# Recognition of a glyoxalase-related protein by a minibinder

The target was a glyoxalase-related protein domain-containing protein from Alphaproteobacteria.

Target sequence: MPHTPLPALETLKDQAKRLRARLAQEDQTISHSRALELIAAQYGFRDWNTLHAKVGNRPPLNPWMLGARVSGTYLGHKFTAEVISVQAIQNRPGYYRLTMKFDEPVDVVTFESFSAFRRRINCTIDETGRSPSKTSDGRPHVELSW

Starting binder sequence: GKITLYIDPFKDDDEMVIVLDLDKEGGKMSPEEIKNELLNQLRDIYAQQAQDYDDNKPDEITASLDGKIITISFTYNGETSTYEMDLSDADN

A model of the two together, with the target as the first chain:
Amino acid sequence: MPHTPLPALETLKDQAKRLRARLAQEDQTISHSRALELIAAQYGFRDWNTLHAKVGNRPPLNPWMLGARVSGTYLGHKFTAEVISVQAIQNRPGYYRLTMKFDEPVDVVTFESFSAFRRRINCTIDETGRSPSKTSDGRPHVELSW
Amino acid sequence: GKITLYIDPFKDDDEMVIVLDLDKEGGKMSPEEIKNELLNQLRDIYAQQAQDYDDNKPDEITASLDGKIITISFTYNGETSTYEMDLSDADN
């Protein structure tokens, strides 16, 4: 079967993360970009950019790639976070499904005696880093800044 | 006193941590009023965020009070998850 499809981009990035974690356990720390290059070589590609183009050339590159550090607002609350998953949405060009892990939990309620904290969220954003979902006062649920 | 409750309101393995701080409440709300406000806040959270979680939003959120025990129930496609908050746990 010479035409077996390559794994999805998220799977390849997860392999790089697991490789980094495994090597760190053996006191052999490597950078994230080095791990991606090793994964590309494992699949027979010259470098990560070549593998990336083969697997995910339909979505444009954007500043919130896997592992990126981002900031923004979620329901009006400022956050900093790491992007831990990114998926282009096949039926919606220009939109991406993100999972972000907040550095500090975000309180999503305004009532004085109650707090409701979230440490990570899933969201859909457009190429400008804004969610199509909005609060009742018209603010996007997520507005990324980079 | 604080009471902490962990729920997974969108069934996405991302826990939400609810903290009731009775010291800030100052005794101004009865248990029934606390139950109603908690229910209102939870319904507001779901209504606001449901657009991001199409198939994971609950069909129904209800609450009841028995003495000082608030029971909160989330129903997803006919299956109910139930959580309890005992207001007396923060009296100490």
């Amino acid at each position: 079967m010479p035409h077996t499809p390559l794994p999805a981009l998220e799977t390849l990035k997860d392999q790089a993360k697991r490789l980094r974690a495994r090597l760190a356990q053996e006191d052999q720390t490597i950078s994230h970009s080095r791990a991606l290059e090793l994964i590309a070589a494992q699949y027979g590609f010259r470098d990560w950019n070549t593998l990336h183009a083969k697997v995910g050339n339909r979505p444009p590159l954007n500043p919130w790639m896997l592992g990126a550090r981002v900031s923004g607002t979620y329901l009006g609350h400022k956050f900093t976070a790491e992007v831990i998953s990114v998926q282009a949405i096949q039926n919606r060009p220009g939109y991406y499904r993100l999972t972000m892990k907040f550095d500090e939990p975000v309180d999503v309620v305004t009532f004085e005696s109650f707090s409701a904290f979230r440490r990570r969220i899933n969201c859909t954003i457009d190429e400008t880093g804004r969610s199509p979902s909005k609060t009742s006062d018209g603010r996007p649920h997520v507005e990324l800044s980079w | 006193g604080k009471i902490t409750l962990y729920i997974d309101p969108f069934k996405d393995d991302d826990e939400m941590v609810i903290v009731l701080d009775l010291d800030k409440e100052g005794g101004k709300m009865s248990p029934e009023e606390i139950k109603n406000e908690l229910l209102n806040q939870l319904r507001d959270i779901y209504a606001q965020q449901a657009q991001d979680y199409d198939d994971n939003k609950p069909d129904e959120i209800t609450a009841s009070l028995d003495g000082k025990i608030i029971t909160i129930s989330f129903t997803y496609n006919g299956e109910t998850s139930t959580y309890e908050m005992d207001l007396s746990d923060a009296d100490n």

Every structure and binding outcome below was computed, and none was measured.

## Round 1: M16L+Q48D+Y53I

Predicted affinity for M16L+Q48D+Y53I was essentially unaltered, and the starting sequence remained the working design. On the binder's second strand, Leu16 lay against target Ala116 and Arg118, as methionine had. Helix residue 48 exchanged packing against target Leu75 and His141 for a backbone hydrogen bond to His141. Loop residue 53 lost its hydrogen bonds to target Arg118 and Asn122. Gains elsewhere, including a salt bridge from binder Asp55 to target Arg97, may have compensated.

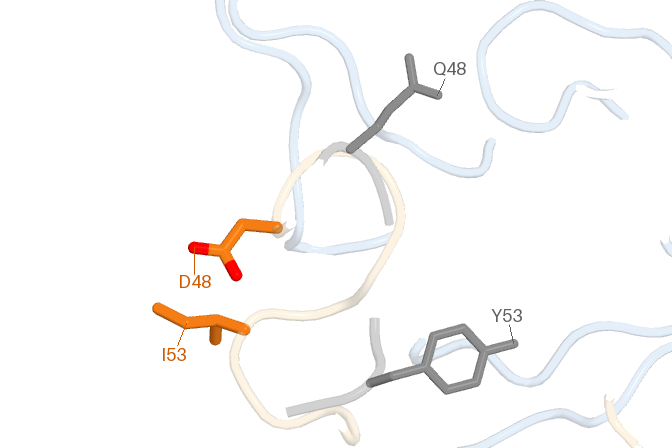
Q48D and Y53I, with the old binder overlaid on the new pose, old side chains gray and new ones orange; target residues, otherwise blue, are too distant to appear. In every panel, a dashed line is a polar contact in that particular model; the text follows the consensus of the predictions, so the two can differ.

## Round 2: D14E

The effect of D14E on predicted binding was neutral, and the mutation was dropped. The longer loop side chain reached target Arg119 and formed a salt bridge with Arg120, but gave up a hydrogen bond to the Arg120 backbone, apparently an even trade.

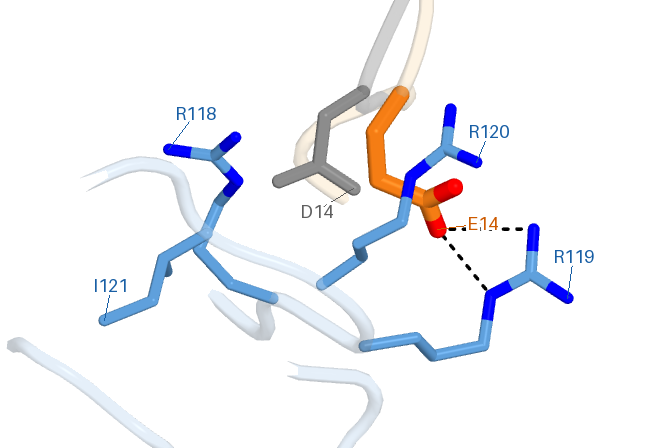
D14E beside target Arg118, Arg119, Arg120 and Ile121.

## Round 3: M16E+K24M+E37D

M16E+K24M+E37D was expected to weaken the complex greatly and was rejected. Previously, binder Met16 had rested against target Ala116 and Arg118, helix residue Glu37 had met target Phe111, and loop residue Lys24 had made little contact. The variant could not be placed reliably, so its contacts were unknown. A charge at the packing site of Met16 was one plausible cause, though no mutation was tested alone.

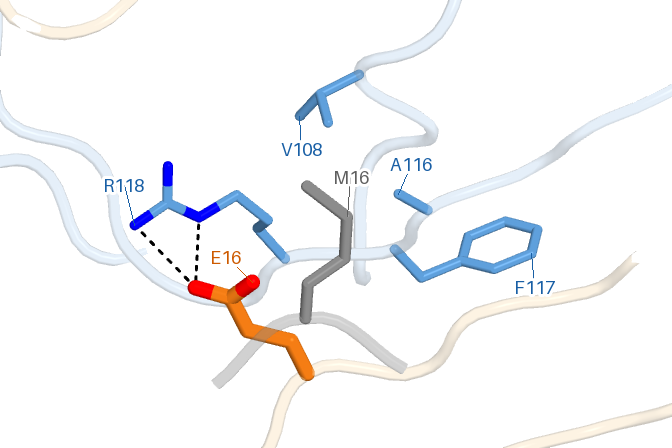
M16E with target Val108, Ala116, Phe117 and Arg118.

## Round 4: I34M

In the I34M variant, the binder's modelled hold was about the same, and isoleucine stayed. This helix position lost its contact with target Phe114, which suggested that the contact contributed little.

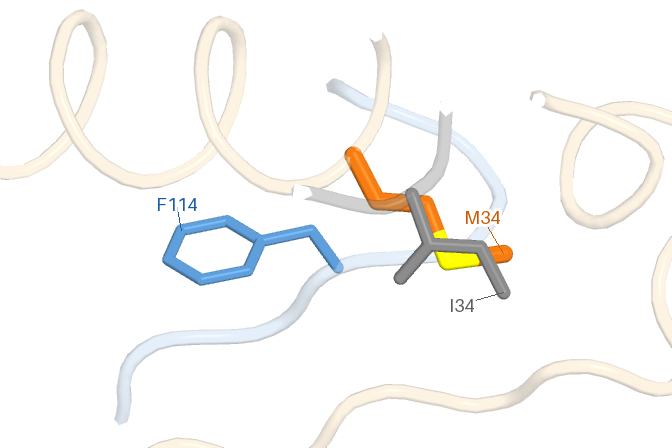
I34M near target Phe114.

## Round 5: D14N+Q48K

Predicted binding went up with D14N+Q48K, which became the working design. Binder Asp14 had engaged only target Arg120, whereas Asn14 hydrogen-bonded to Arg120 and Asn122 and made a backbone hydrogen bond to Arg118. An amide can both donate and accept hydrogen bonds, which may have suited this polar patch.

Binder Lys48 replaced glutamine's packing with a backbone hydrogen bond to target His141, while binder Asp12 traded its salt bridge with target Arg118 for a hydrogen bond to Asn122. Neither mutation could be credited separately.

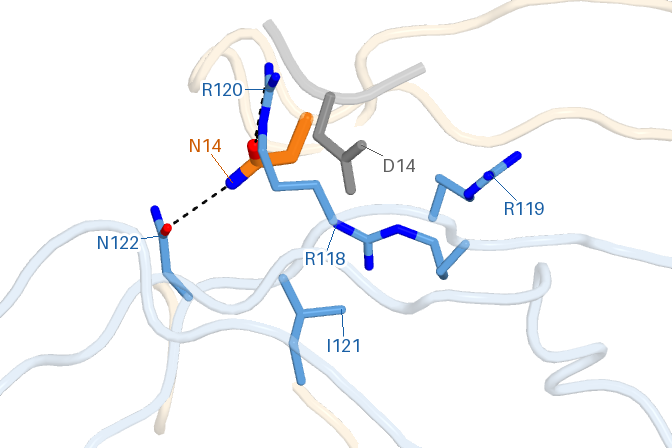
D14N alongside target residues Arg118 through Asn122.

## Round 6: V17I+Q49E+Y53D

Predicted affinity for V17I+Q49E+Y53D improved, and all three mutations were carried forward. Strand residue 17 kept its backbone pairing with target Phe117. In the binder's helix, Gln49 had contacted target Tyr74, Leu75 and Arg118; Glu49 instead formed a salt bridge with Arg118. Binder Asp53 replaced tyrosine's hydrogen bonds to target Arg118 and Asn122 with a salt bridge to Arg97. Matching carboxylates to arginines probably helped, although the contributions were not separated.

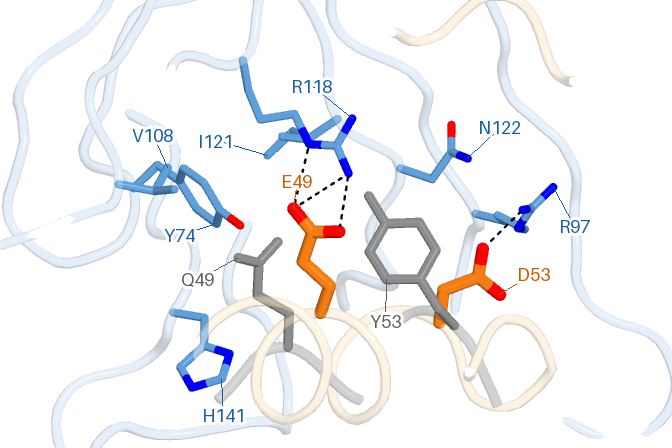
Q49E and Y53D among target residues including Tyr74, Arg97, Arg118 and Asn122.

## Round 7: I34Y

The computed effect of I34Y on binding was neutral, and it was not kept. Binder Ile34 by now had no persistent contact with the target, and the larger aromatic ring found none either.

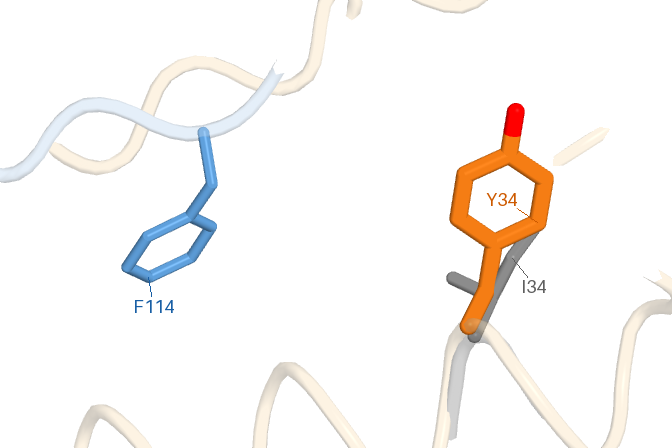
I34Y near target Phe114.

## Round 8: L38M+Q41R+E49P

L38M+Q41R+E49P was predicted to weaken the complex severely and was discarded. Within the binder's helix, Met38 preserved leucine's contact with target Phe114, and Arg41 lay across target Val109, Phe111 and Phe114, a patch glutamine had only skimmed. Pro49 touched target Ser133 but lost the Arg118 salt bridge. Proline also lacks the backbone hydrogen that helices rely on, making it the likeliest cause, especially as nearby binder Gln51 and Asp52 lost contacts with target His141.

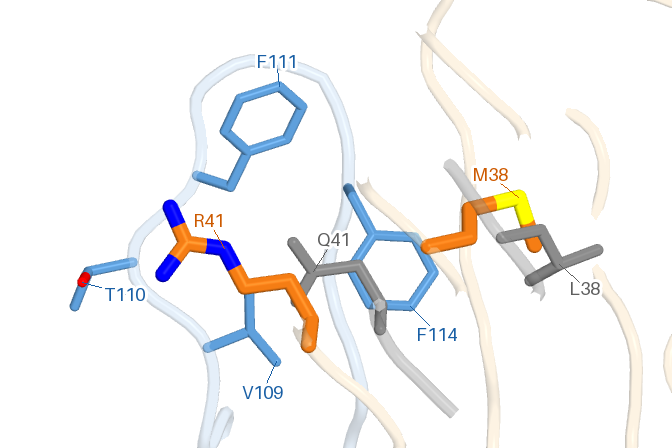
Q41R and L38M with target Val109, Thr110, Phe111 and Phe114.

## Round 9: D12W+Y46W+Q51H

In the D12W+Y46W+Q51H variant, the binder's predicted hold was far weaker, so the working design stood. Loop residue 12 lost its backbone hydrogen bond to target Arg120. In the helix, Trp46 lost tyrosine's faint contact with target Arg118, and His51 only grazed target His141, against which glutamine had packed. The whole binder shifted, perhaps to accommodate the added bulk, and its Asn14 lost contacts with target Arg118 and Arg120.

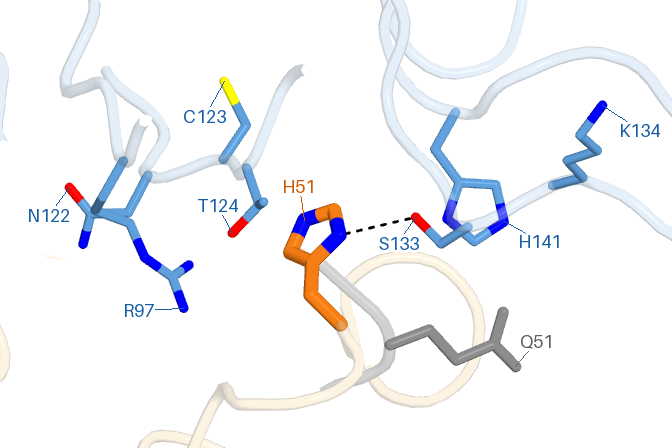
Q51H among target residues including Arg97, Ser133 and His141.

## Round 10: I17V+V19N

Computed binding went down with I17V+V19N, and the pair was rejected. Both strand positions retained their backbone pairing with the target. Binder Asn19 added a hydrogen bond to target Ser115 but lost valine's packing against Phe117. The polar bond seemed a poor substitute for covering an aromatic ring, though the reversion at position 17 may also have mattered.

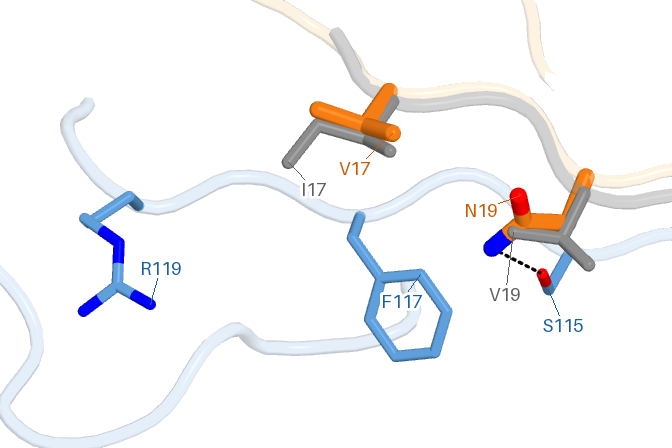
V19N and I17V with target Ser115, Phe117 and Arg119.

## Round 11: M16A+E49N

Predicted affinity for M16A+E49N was compromised, and neither mutation was retained. Binder Ala16 lacked the reach to reproduce methionine's packing against target Ala116 and Arg118. Neutral Asn49 in the binder contacted target Leu75 and His141 in place of the Arg118 salt bridge. Both mutations thus withdrew from the same arginine, a plausible reason for the decline.

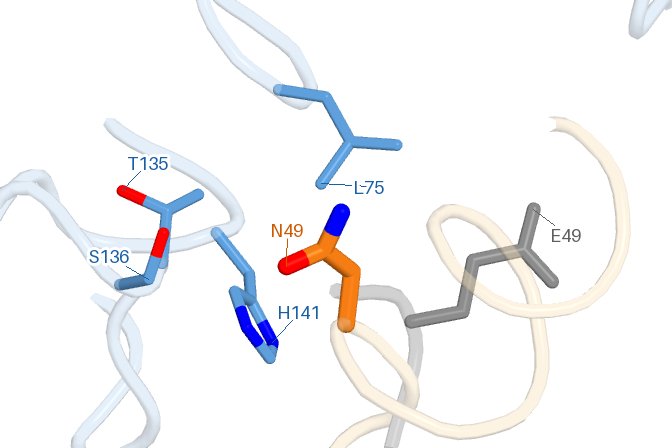
E49N with target Leu75, Thr135, Ser136 and His141, the old binder overlaid on the new pose.

## Round 12: Q41L+Y46Q

The effect of Q41L+Y46Q on modelled binding was neutral, leaving the working design in place. Binder Leu41 covered target Val109, Phe111 and Phe114 more fully than glutamine had, while position 46 lost only a marginal contact. Any hydrophobic gain may have been offset as binder Gln51 and Asp52 lost contacts with target His141.

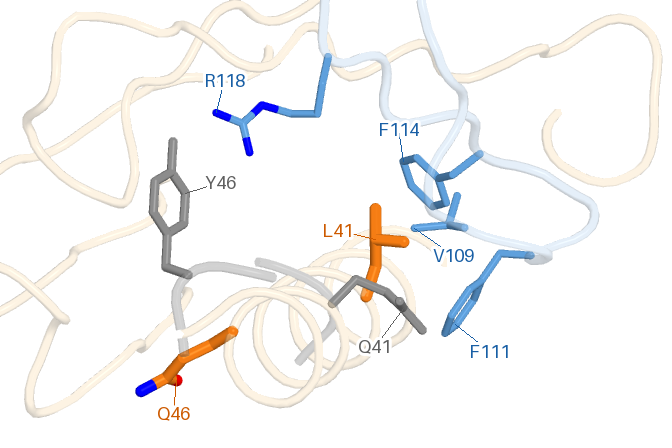
Q41L and Y46Q with target Val109, Phe111, Phe114 and Arg118.

## Round 13: K24N

K24N was expected to leave the complex about as stable and was not adopted. Binder Lys24 had merely brushed target Glu112 and Ser113, and asparagine made no lasting contact, consistent with a peripheral loop position.

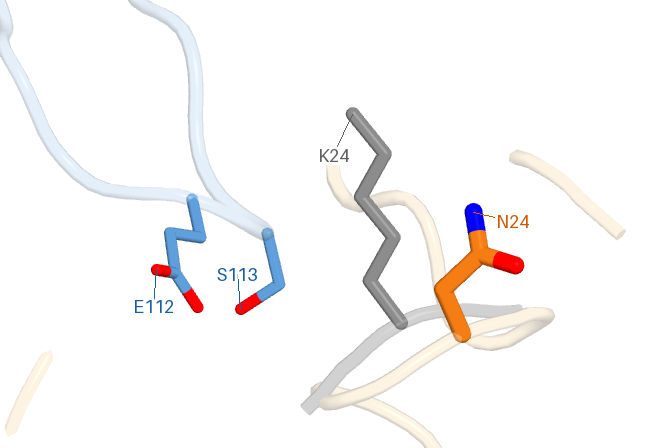
K24N near target Glu112 and Ser113.

## Round 14: Q41W

In the Q41W variant, the binder's computed hold was essentially unchanged, and glutamine stayed. Tryptophan spread over target Val108, Val109, Phe111, Phe114 and Ala116. However, binder Asp21, Glu25 and Gly26 lost backbone hydrogen bonds to target Ser113, possibly cancelling the benefit of wider nonpolar contact.

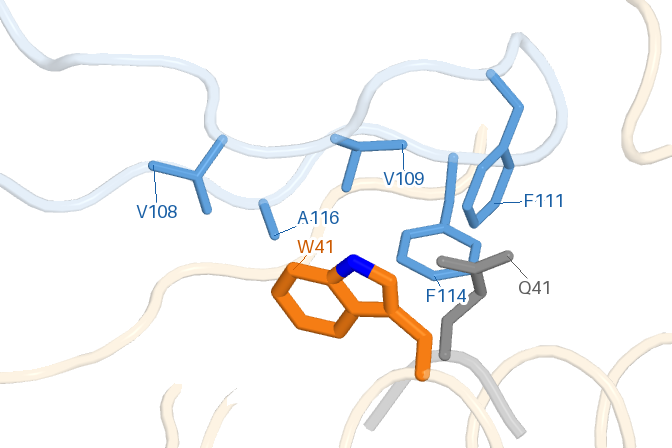
Q41W with target Val108, Val109, Phe111, Phe114 and Ala116.

## Round 15: L20Y

Predicted binding stayed put with L20Y, which was set aside. On the binder's strand, leucine had scarcely reached target Ser113, whereas tyrosine lay against Ser113 and Phe114. Binder Gly26 lost its backbone hydrogen bond to target Ser113, so added packing again came with a loss nearby.

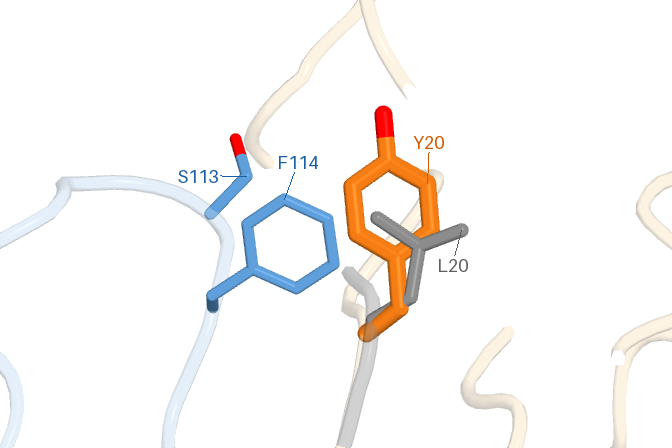
L20Y beside target Ser113 and Phe114.

## Round 16: E15P

Predicted affinity for E15P improved, and the mutation was kept. Both glutamate and proline at this loop position made only glancing contact with target Phe117 and Arg118. Binder Ile18 gained packing against target Ala116, but had also done so in variants that did not improve, so contacts did not explain the result. Proline may have stiffened the entry to the binding strand.

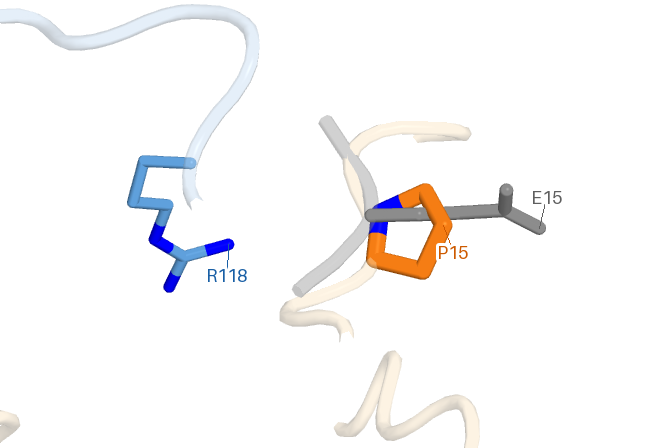
E15P near target Arg118.

## The final design and what the target favored

The best design combined D14N+E15P+V17I+Q48K+Q49E+Y53D. It was predicted to bind far better than the start, with a confidently modelled interface.

Final binder sequence: GKITLYIDPFKDDNPMIIVLDLDKEGGKMSPEEIKNELLNQLRDIYAKEAQDDDDNKPDEITASLDGKIITISFTYNGETSTYEMDLSDADN

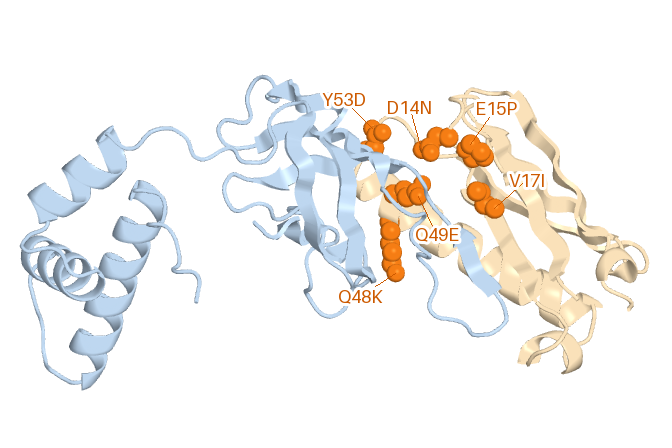
The final complex, with the target pale blue, the binder pale orange and side chains that differ from the start as orange spheres.

The predictions favored a binder strand whose Ile17, Val19 and Asp21 paired through the backbone with target Phe117, Ser115 and Ser113. The preferred designs had a sizeable nonpolar side chain at position 16, a nonpolar one at 19 and proline at 15. Alongside, binder Leu38 and Ile45 covered target Phe114, Val108 and Val109.

At the polar end, the predictions favored binder Asn14 with Lys48, and Glu49 with Asp53 and Ile17, each as a group. Glu49 kept its salt bridge to target Arg118, whereas Asp53 finally hydrogen-bonded to target Asn122 instead of pairing with Arg97.

The combinations to avoid, by prediction, included those with a charged or very small residue at binder position 16, a polar one at 19, proline or asparagine at 49, or bulkier rings at 12, 46 and 51, although none of these mutations was tested alone. Extra packing from positions 20 and 41 brought no predicted gain.